# Nanobody variants against a bacterial NIL domain-containing protein

A tryptophan set in an alanine-rich helix marks the binding site on the target, a bacterial NIL domain-containing protein. All structures and outcomes here come from computational prediction, and real binding may differ.

Target sequence: MTNARFHLTFPEHLISEPVIHRVGKDFGLVTNIRRANIEERHGWVILEVDGTDEAIAAAAAWLASQGVQVDRLEA

Starting nanobody (VHH): QLQLVESGGGLVQAGGSLRLSCTASGSVDEAGWFRQGPGKEREFVAYINWSRGSTYYADSVKGRFTISRDNAKNTLYLQMNSLKSEDTAVYYCAAFRYTGTFLAVWGKGTRVTVSS

Predicted starting complex, target first:
């Protein structure tokens, strides 16, 4: 099991979508929102996830496929 | 500049098998298959880490689909067995490069139709 931390930047059309819920449910990840700033046309989240390396990578790929900017954070 | 070309789509009977291919024009760190069915959002199908060969599958395809790669041919595969009508979709190959930001490159897609 691995812990990873991401800065996720959401395009406007995803602001009201349950994207983080889908990350946890569809990829079997434990998610924890560390920080968030949600505005009408822009949002970002610092998301911490726990799971296997493969599930984390697959979720990041899925987020990118939806138009989310995905940046992995160090330490 | 990385480019991806899919092939292998077509019409197949339910219960049948089909193998999709995706040839990359350059190096790939991580790769996957996604699909979009009629009237649906694009969904994750399978992922592979290119160097390690480790994989991850969507629950809906576990045990039926196998992702693999051939390093010598720089080609990604999706072996689809026990096909069902709900597997009907345009299948997209994706490659991912990670340089701090997760960057995705997409193929044009290949259509798979599963008839009953």
């Amino acid at each position: 099991m691995t812990n990873a931390r991401f800065h996720l930047t959401f395009p406007e059309h995803l602001i009201s979508e349950p994207v983080i819920h889908r990350v946890g449910k569809d990829f079997g990840l434990v998610t924890n929102i560390r920080r968030a700033n949600i505005e009408e046309r822009h949002g970002w989240v610092i998301l911490e996830v726990d799971g296997t390396d493969e599930a984390i990578a697959a979720a990041a790929a899925w987020l990118a496929s939806q138009g989310v900017q995905v940046d992995r954070l160090e330490a | 500049q990385l480019q991806l070309v899919e092939s292998g789509g077509g019409l197949v009977q339910a219960g049948g098998s089909l193998r999709l291919s995706c040839t990359a024009s350059g190096s790939v760190d991580e790769a996957g298959w996604f699909r979009q069915g009629p009237g649906k959002e694009r969904e994750f199908v399978a992922y592979i880490n290119w160097s390690r060969g480790s994989t991850y599958y969507a629950d809906s395809v576990k045990g039926r689909f196998t992702i693999s790669r051939d390093n010598a041919k720089n080609t990604l595969y999706l072996q689809m067995n026990s096909l069902k009508s709900e597997d009907t979709a345009v299948y997209y190959c994706a490659a991912f490069r990670y340089t701090g930001t997760f960057l995705a490159v997409w193929g044009k897609g290949t259509r798979v139709t599963v008839s009953s």

That tryptophan, target W62, shares its helix with E54, A57, A58, A60 and A61, beside a strand carrying Q69 to R72. Numbering is sequential along each chain and follows no antibody scheme. Each variant carries one binder mutation and is compared with the template, the best design so far.

## 1. Y to R at position 56

Binder Y56, just past CDR2, lies against target E54, A55 and A58 and hydrogen-bonds to the backbone of F27. Arginine is predicted to diminish binding. The variant has no reliable pose, but a flexible, charged chain probably substitutes poorly for a ring that both packs and positions a hydroxyl.

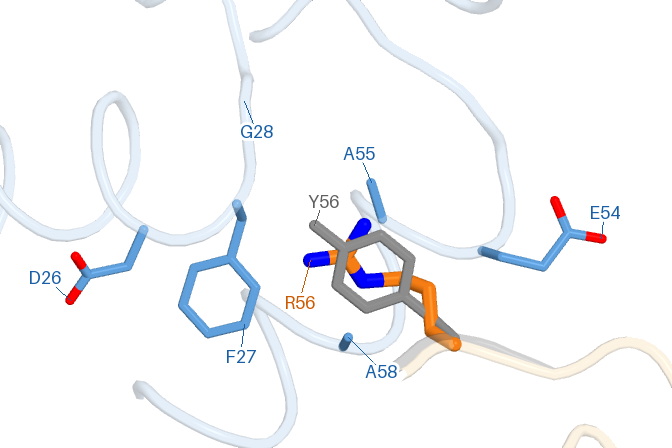
Y to R at position 56, laid onto the template's pose, with the old side chain gray, the new one orange and target residues, including F27, E54, A55 and A58, blue. Each close-up shows one of several predicted models, with close polar atoms joined by dashes; a bond that most other predictions lack is treated as absent in the text.

## 2. T to I at position 55

Binder T55 only grazes target E54. Isoleucine brings a predicted loss and leaves the binding geometry uncertain. So marginal a contact does not explain the result.

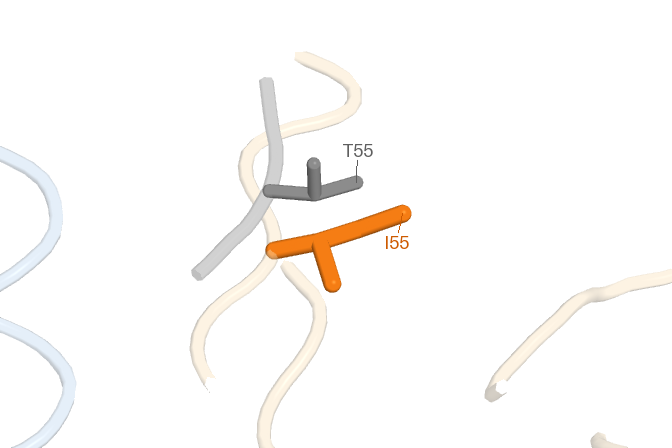
T to I at position 55, with no target residue close enough to draw.

## 3. Y to A at position 47

Binder Y47, on the strand leading into CDR2, rests on target A57. With alanine, predicted affinity decreases sharply. No dependable pose emerges; removing the ring plausibly leaves a gap that the target's small side chains cannot fill.

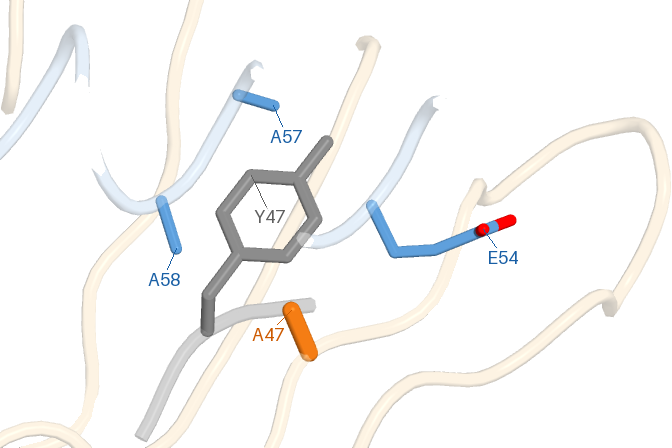
Y to A at position 47, with target E54, A57 and A58.

## 4. Y to M at position 47

Methionine replaces the same binder tyrosine over target A57. This variant is expected to be a much weaker binder. Its contacts are unresolved, but the loss suggests that a flexible hydrophobic chain cannot stand in for a broad ring.

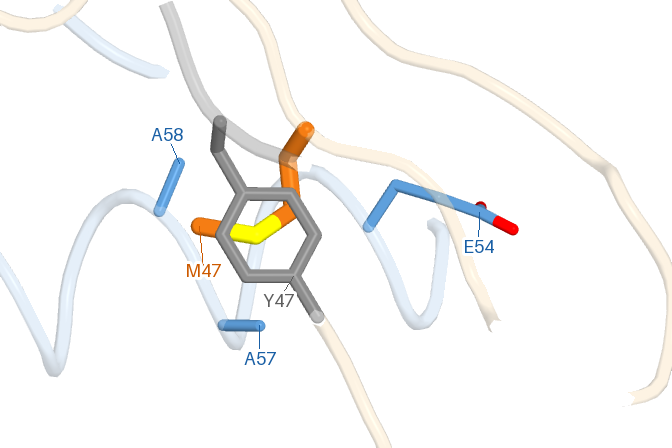
Y to M at position 47, beside target E54, A57 and A58.

## 5. F to L at position 96

Binder F96, early in CDR3, covers target A61. Leucine is predicted to be severely damaging. The complex cannot be modelled with confidence, though leucine may lack the reach and flat face needed to cover the alanine.

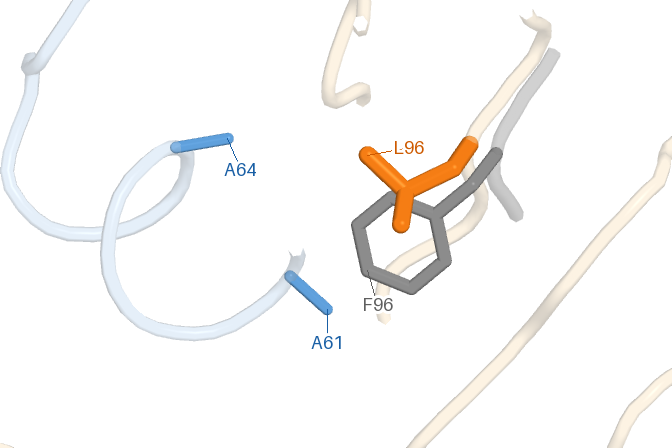
F to L at position 96, with target A61 and A64.

## 6. Y to K at position 47

This mutation puts a positive charge where binder Y47 meets target A57. The result is a large predicted loss, with no trustworthy pose. Any attraction to nearby target E54 apparently fails to make up for the missing ring.

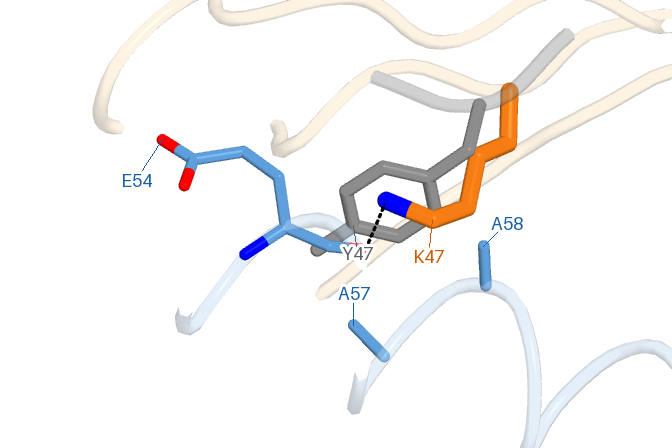
Y to K at position 47, near target E54, A57 and A58.

## 7. F to M at position 96

An unbranched, sulfur-containing chain takes the place of binder F96 over target A61. Predicted affinity decreases, though less than with leucine. The placement is uncertain, but methionine may adapt better than leucine while still falling short of the ring.

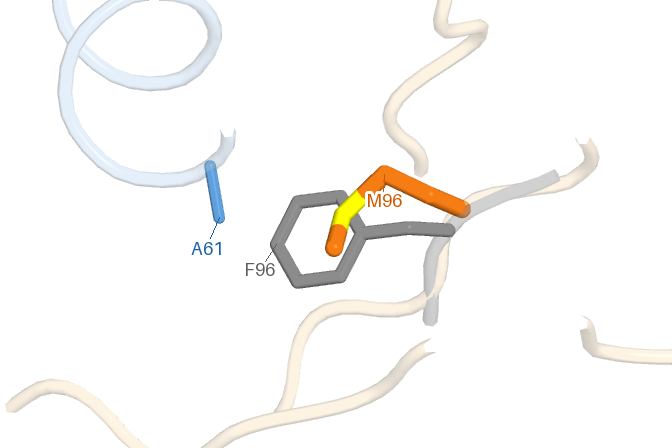
F to M at position 96, with target A61.

## 8. F to Y at position 96

Tyrosine adds a hydroxyl to the binder ring that touches target A61. The mutation is predicted to diminish binding greatly. No clear pose shows why; one possibility is that this spot offers the hydroxyl neither room nor a hydrogen-bond partner.

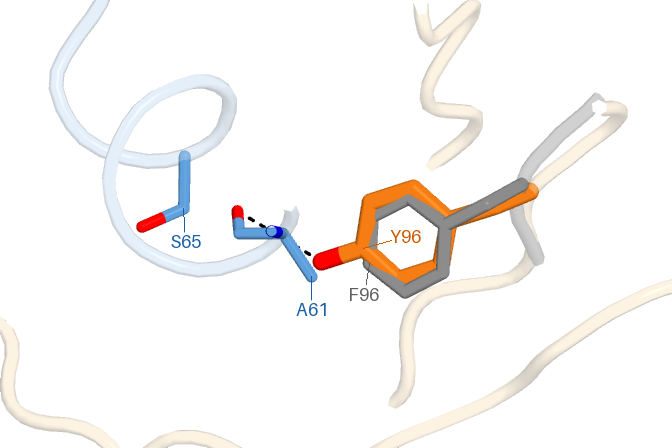
F to Y at position 96, with target A61 and S65.

## 9. Y to K at position 56

Lysine replaces binder Y56, which spans target E54, A55 and A58 and bonds to the F27 backbone. The predicted loss is large, exceeding that for arginine. New contacts cannot be assigned, but positive charge again seems a poor trade for tyrosine, despite the acidic target residues nearby.

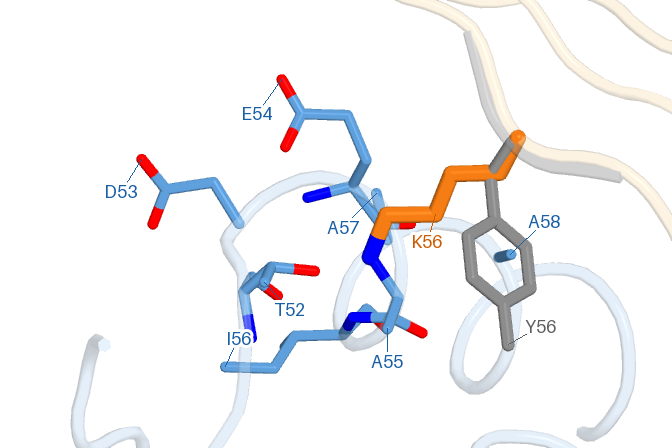
Y to K at position 56, laid onto the template's pose, with target T52 through A58.

## 10. F to M at position 102

The template is still the starting design, whose CDR3 residue F102 contacts target A60, A61, A64 and V70 and forms a backbone-to-backbone hydrogen bond with V70. Methionine is predicted to boost binding, and this variant becomes the template.

Binder M102 keeps the alanine contacts and the backbone bond but no longer packs against target V70. Its flexible chain may settle more comfortably against the helix, although the contacts alone do not account for the gain.

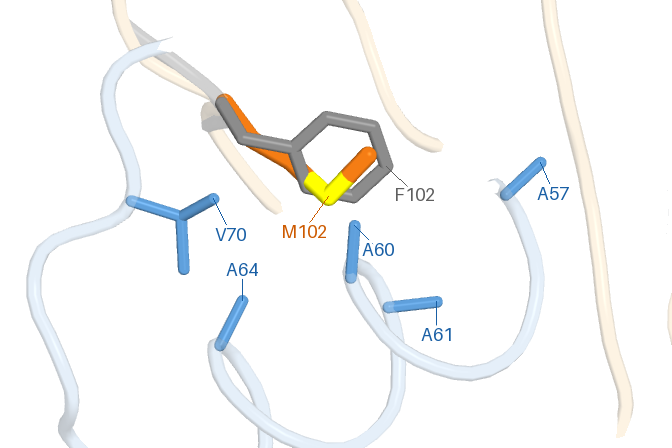
F to M at position 102, with target A57, A60, A61, A64 and V70.

## 11. T to R at position 101

Binder T101, also in CDR3, hydrogen-bonds to D71 on the target strand. Arginine is predicted to be advantageous and joins M102 in the template.

Binder R101 forms a salt bridge with target D71 and lies along both Q69 and D71. The gain likely reflects charge pairing together with the longer side chain's wider coverage of the strand.

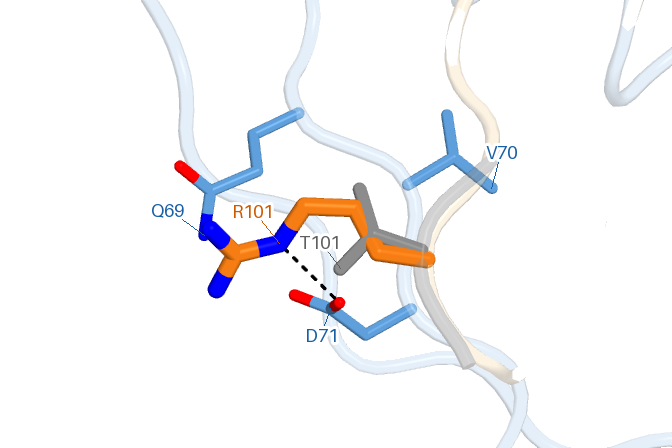
T to R at position 101, with target Q69, V70 and D71.

## 12. Y to D at position 47

In the current template, binder Y47 touches both A57 and A58 of the target. The aspartate variant is expected to be a far weaker binder. Its pose is unreliable, but a short carboxylate is probably ill suited to these methyl groups and may also repel target E54.

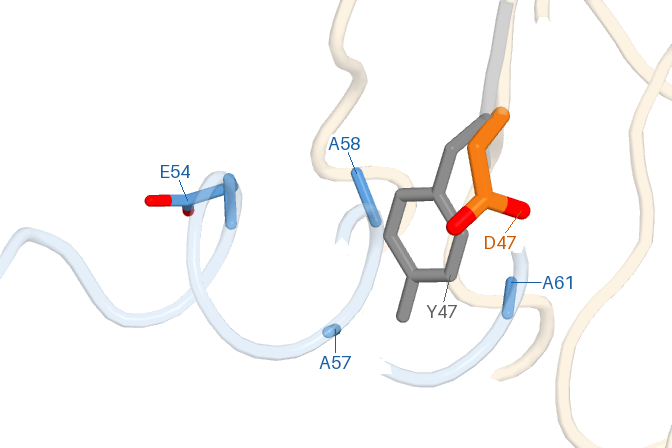
Y to D at position 47, laid onto the template's pose, with target E54, A57, A58 and A61.

## 13. Y to W at position 98

Binder Y98, in CDR3, leans on target R72 and hydrogen-bonds to its backbone. Tryptophan yields a large predicted gain and is carried forward with R101 and M102.

Binder W98 gives up the hydrogen bond but stays against target R72 and also reaches F6, A60 and V70. The larger ring appears to cover a hydrophobic patch where helix and strands meet, which plausibly outweighs the lost polar contact.

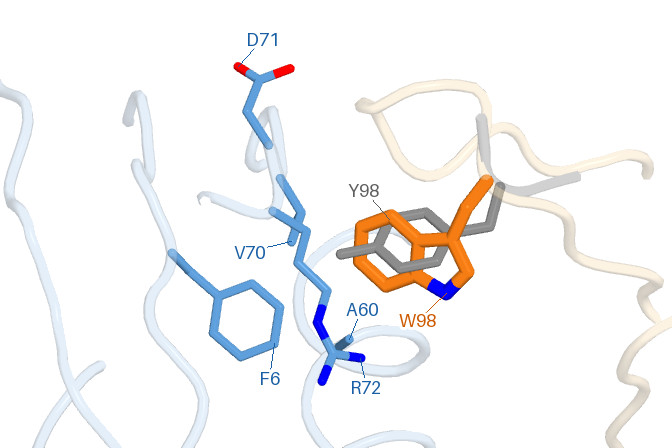
Y to W at position 98, with target F6, A60, V70, D71 and R72.

## 14. Y to I at position 56

Binder Y56 now sits against target F27 as well as E54, A55 and A58, and retains its hydrogen bond to the F27 backbone. Predicted affinity decreases steeply with isoleucine.

Binder I56 touches only target E54 and A55, and the hydrogen bond is gone. Elsewhere, binder F44 loses contact with target W62. The shorter, branched side chain seems unable to span the same surface, which may loosen neighboring packing.

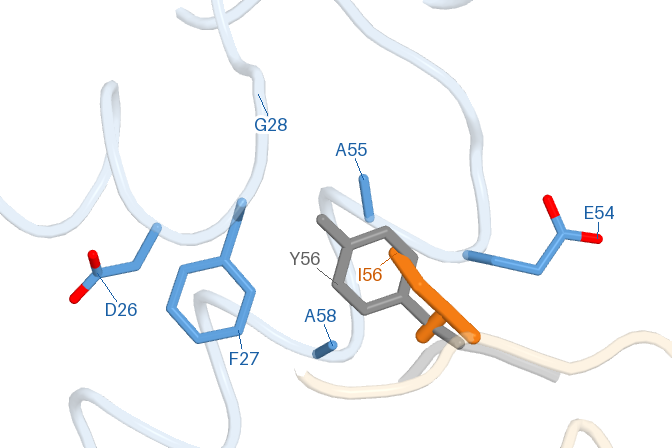
Y to I at position 56, with target residues including F27, E54, A55 and A58.

## 15. F to V at position 96

Valine shortens the binder side chain that covers target A61. The mutation is predicted to be highly damaging. Binder V96 makes no consistent target contact, and binder W98 loses its contacts with target F6 and V70. This suggests that phenylalanine both covers the helix and helps hold CDR3 in position.

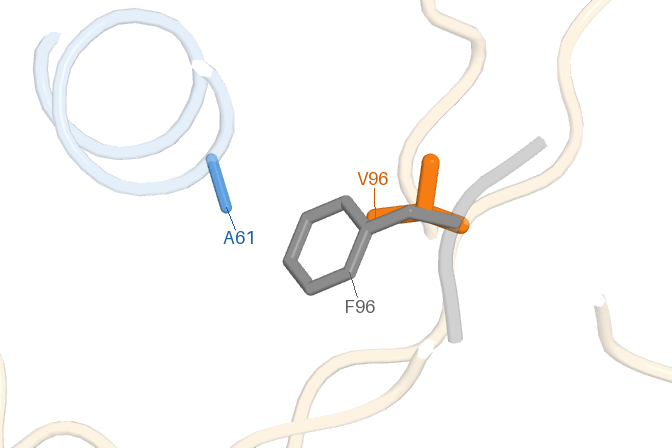
F to V at position 96, with target A61.

## 16. R to K at position 97

Binder R97 lies between F96 and W98 but has no persistent contact with the target. Lysine is predicted to be tolerated, with essentially no change, and the template keeps arginine. K97 does not steadily engage the target either, which probably explains why this charge-preserving mutation matters so little.

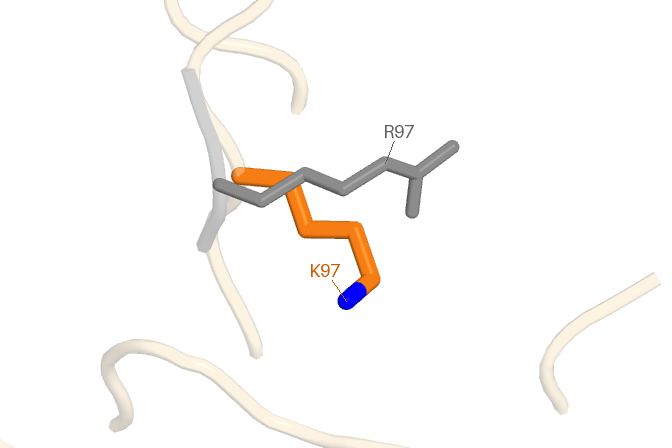
R to K at position 97, with no target residue close enough to draw.

## The best design and what the target favors

The best design is variant 13, which combines W98, R101 and M102. It is expected to be a much stronger binder than the starting nanobody, and its interface is modelled with confidence.

Final sequence: QLQLVESGGGLVQAGGSLRLSCTASGSVDEAGWFRQGPGKEREFVAYINWSRGSTYYADSVKGRFTISRDNAKNTLYLQMNSLKSEDTAVYYCAAFRWTGRMLAVWGKGTRVTVSS

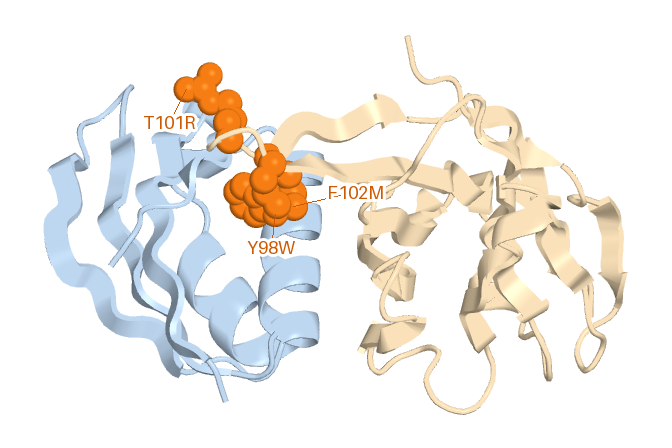
The whole final complex, with the target pale blue, the binder pale orange and the mutated side chains W98, R101 and M102 as orange spheres.

Over the target's alanine-rich helix, the predictions favor aromatic rings at binder positions 47, 56 and 96. Y47 covers target E54, A57 and A58, Y56 links the helix to the target's F27 backbone, and F96 rests on target A61. Binder F34 and F44 against target W62, W106 against target S65, and the polar pairings of binder E41 with target R22 and binder S54 with target E54 extend the interface, but no variant tests them.

Toward the target strand, the predictions favor tryptophan at binder position 98 for the patch around target F6 and V70, and arginine at 101 opposite target D71. At 102 they prefer methionine to phenylalanine, with the backbone bond to target V70 intact. Position 97 accepts either arginine or lysine.

The predictions argue against charged or aliphatic replacements for binder Y47 and Y56, non-aromatic side chains or an added hydroxyl at 96, and isoleucine in place of T55.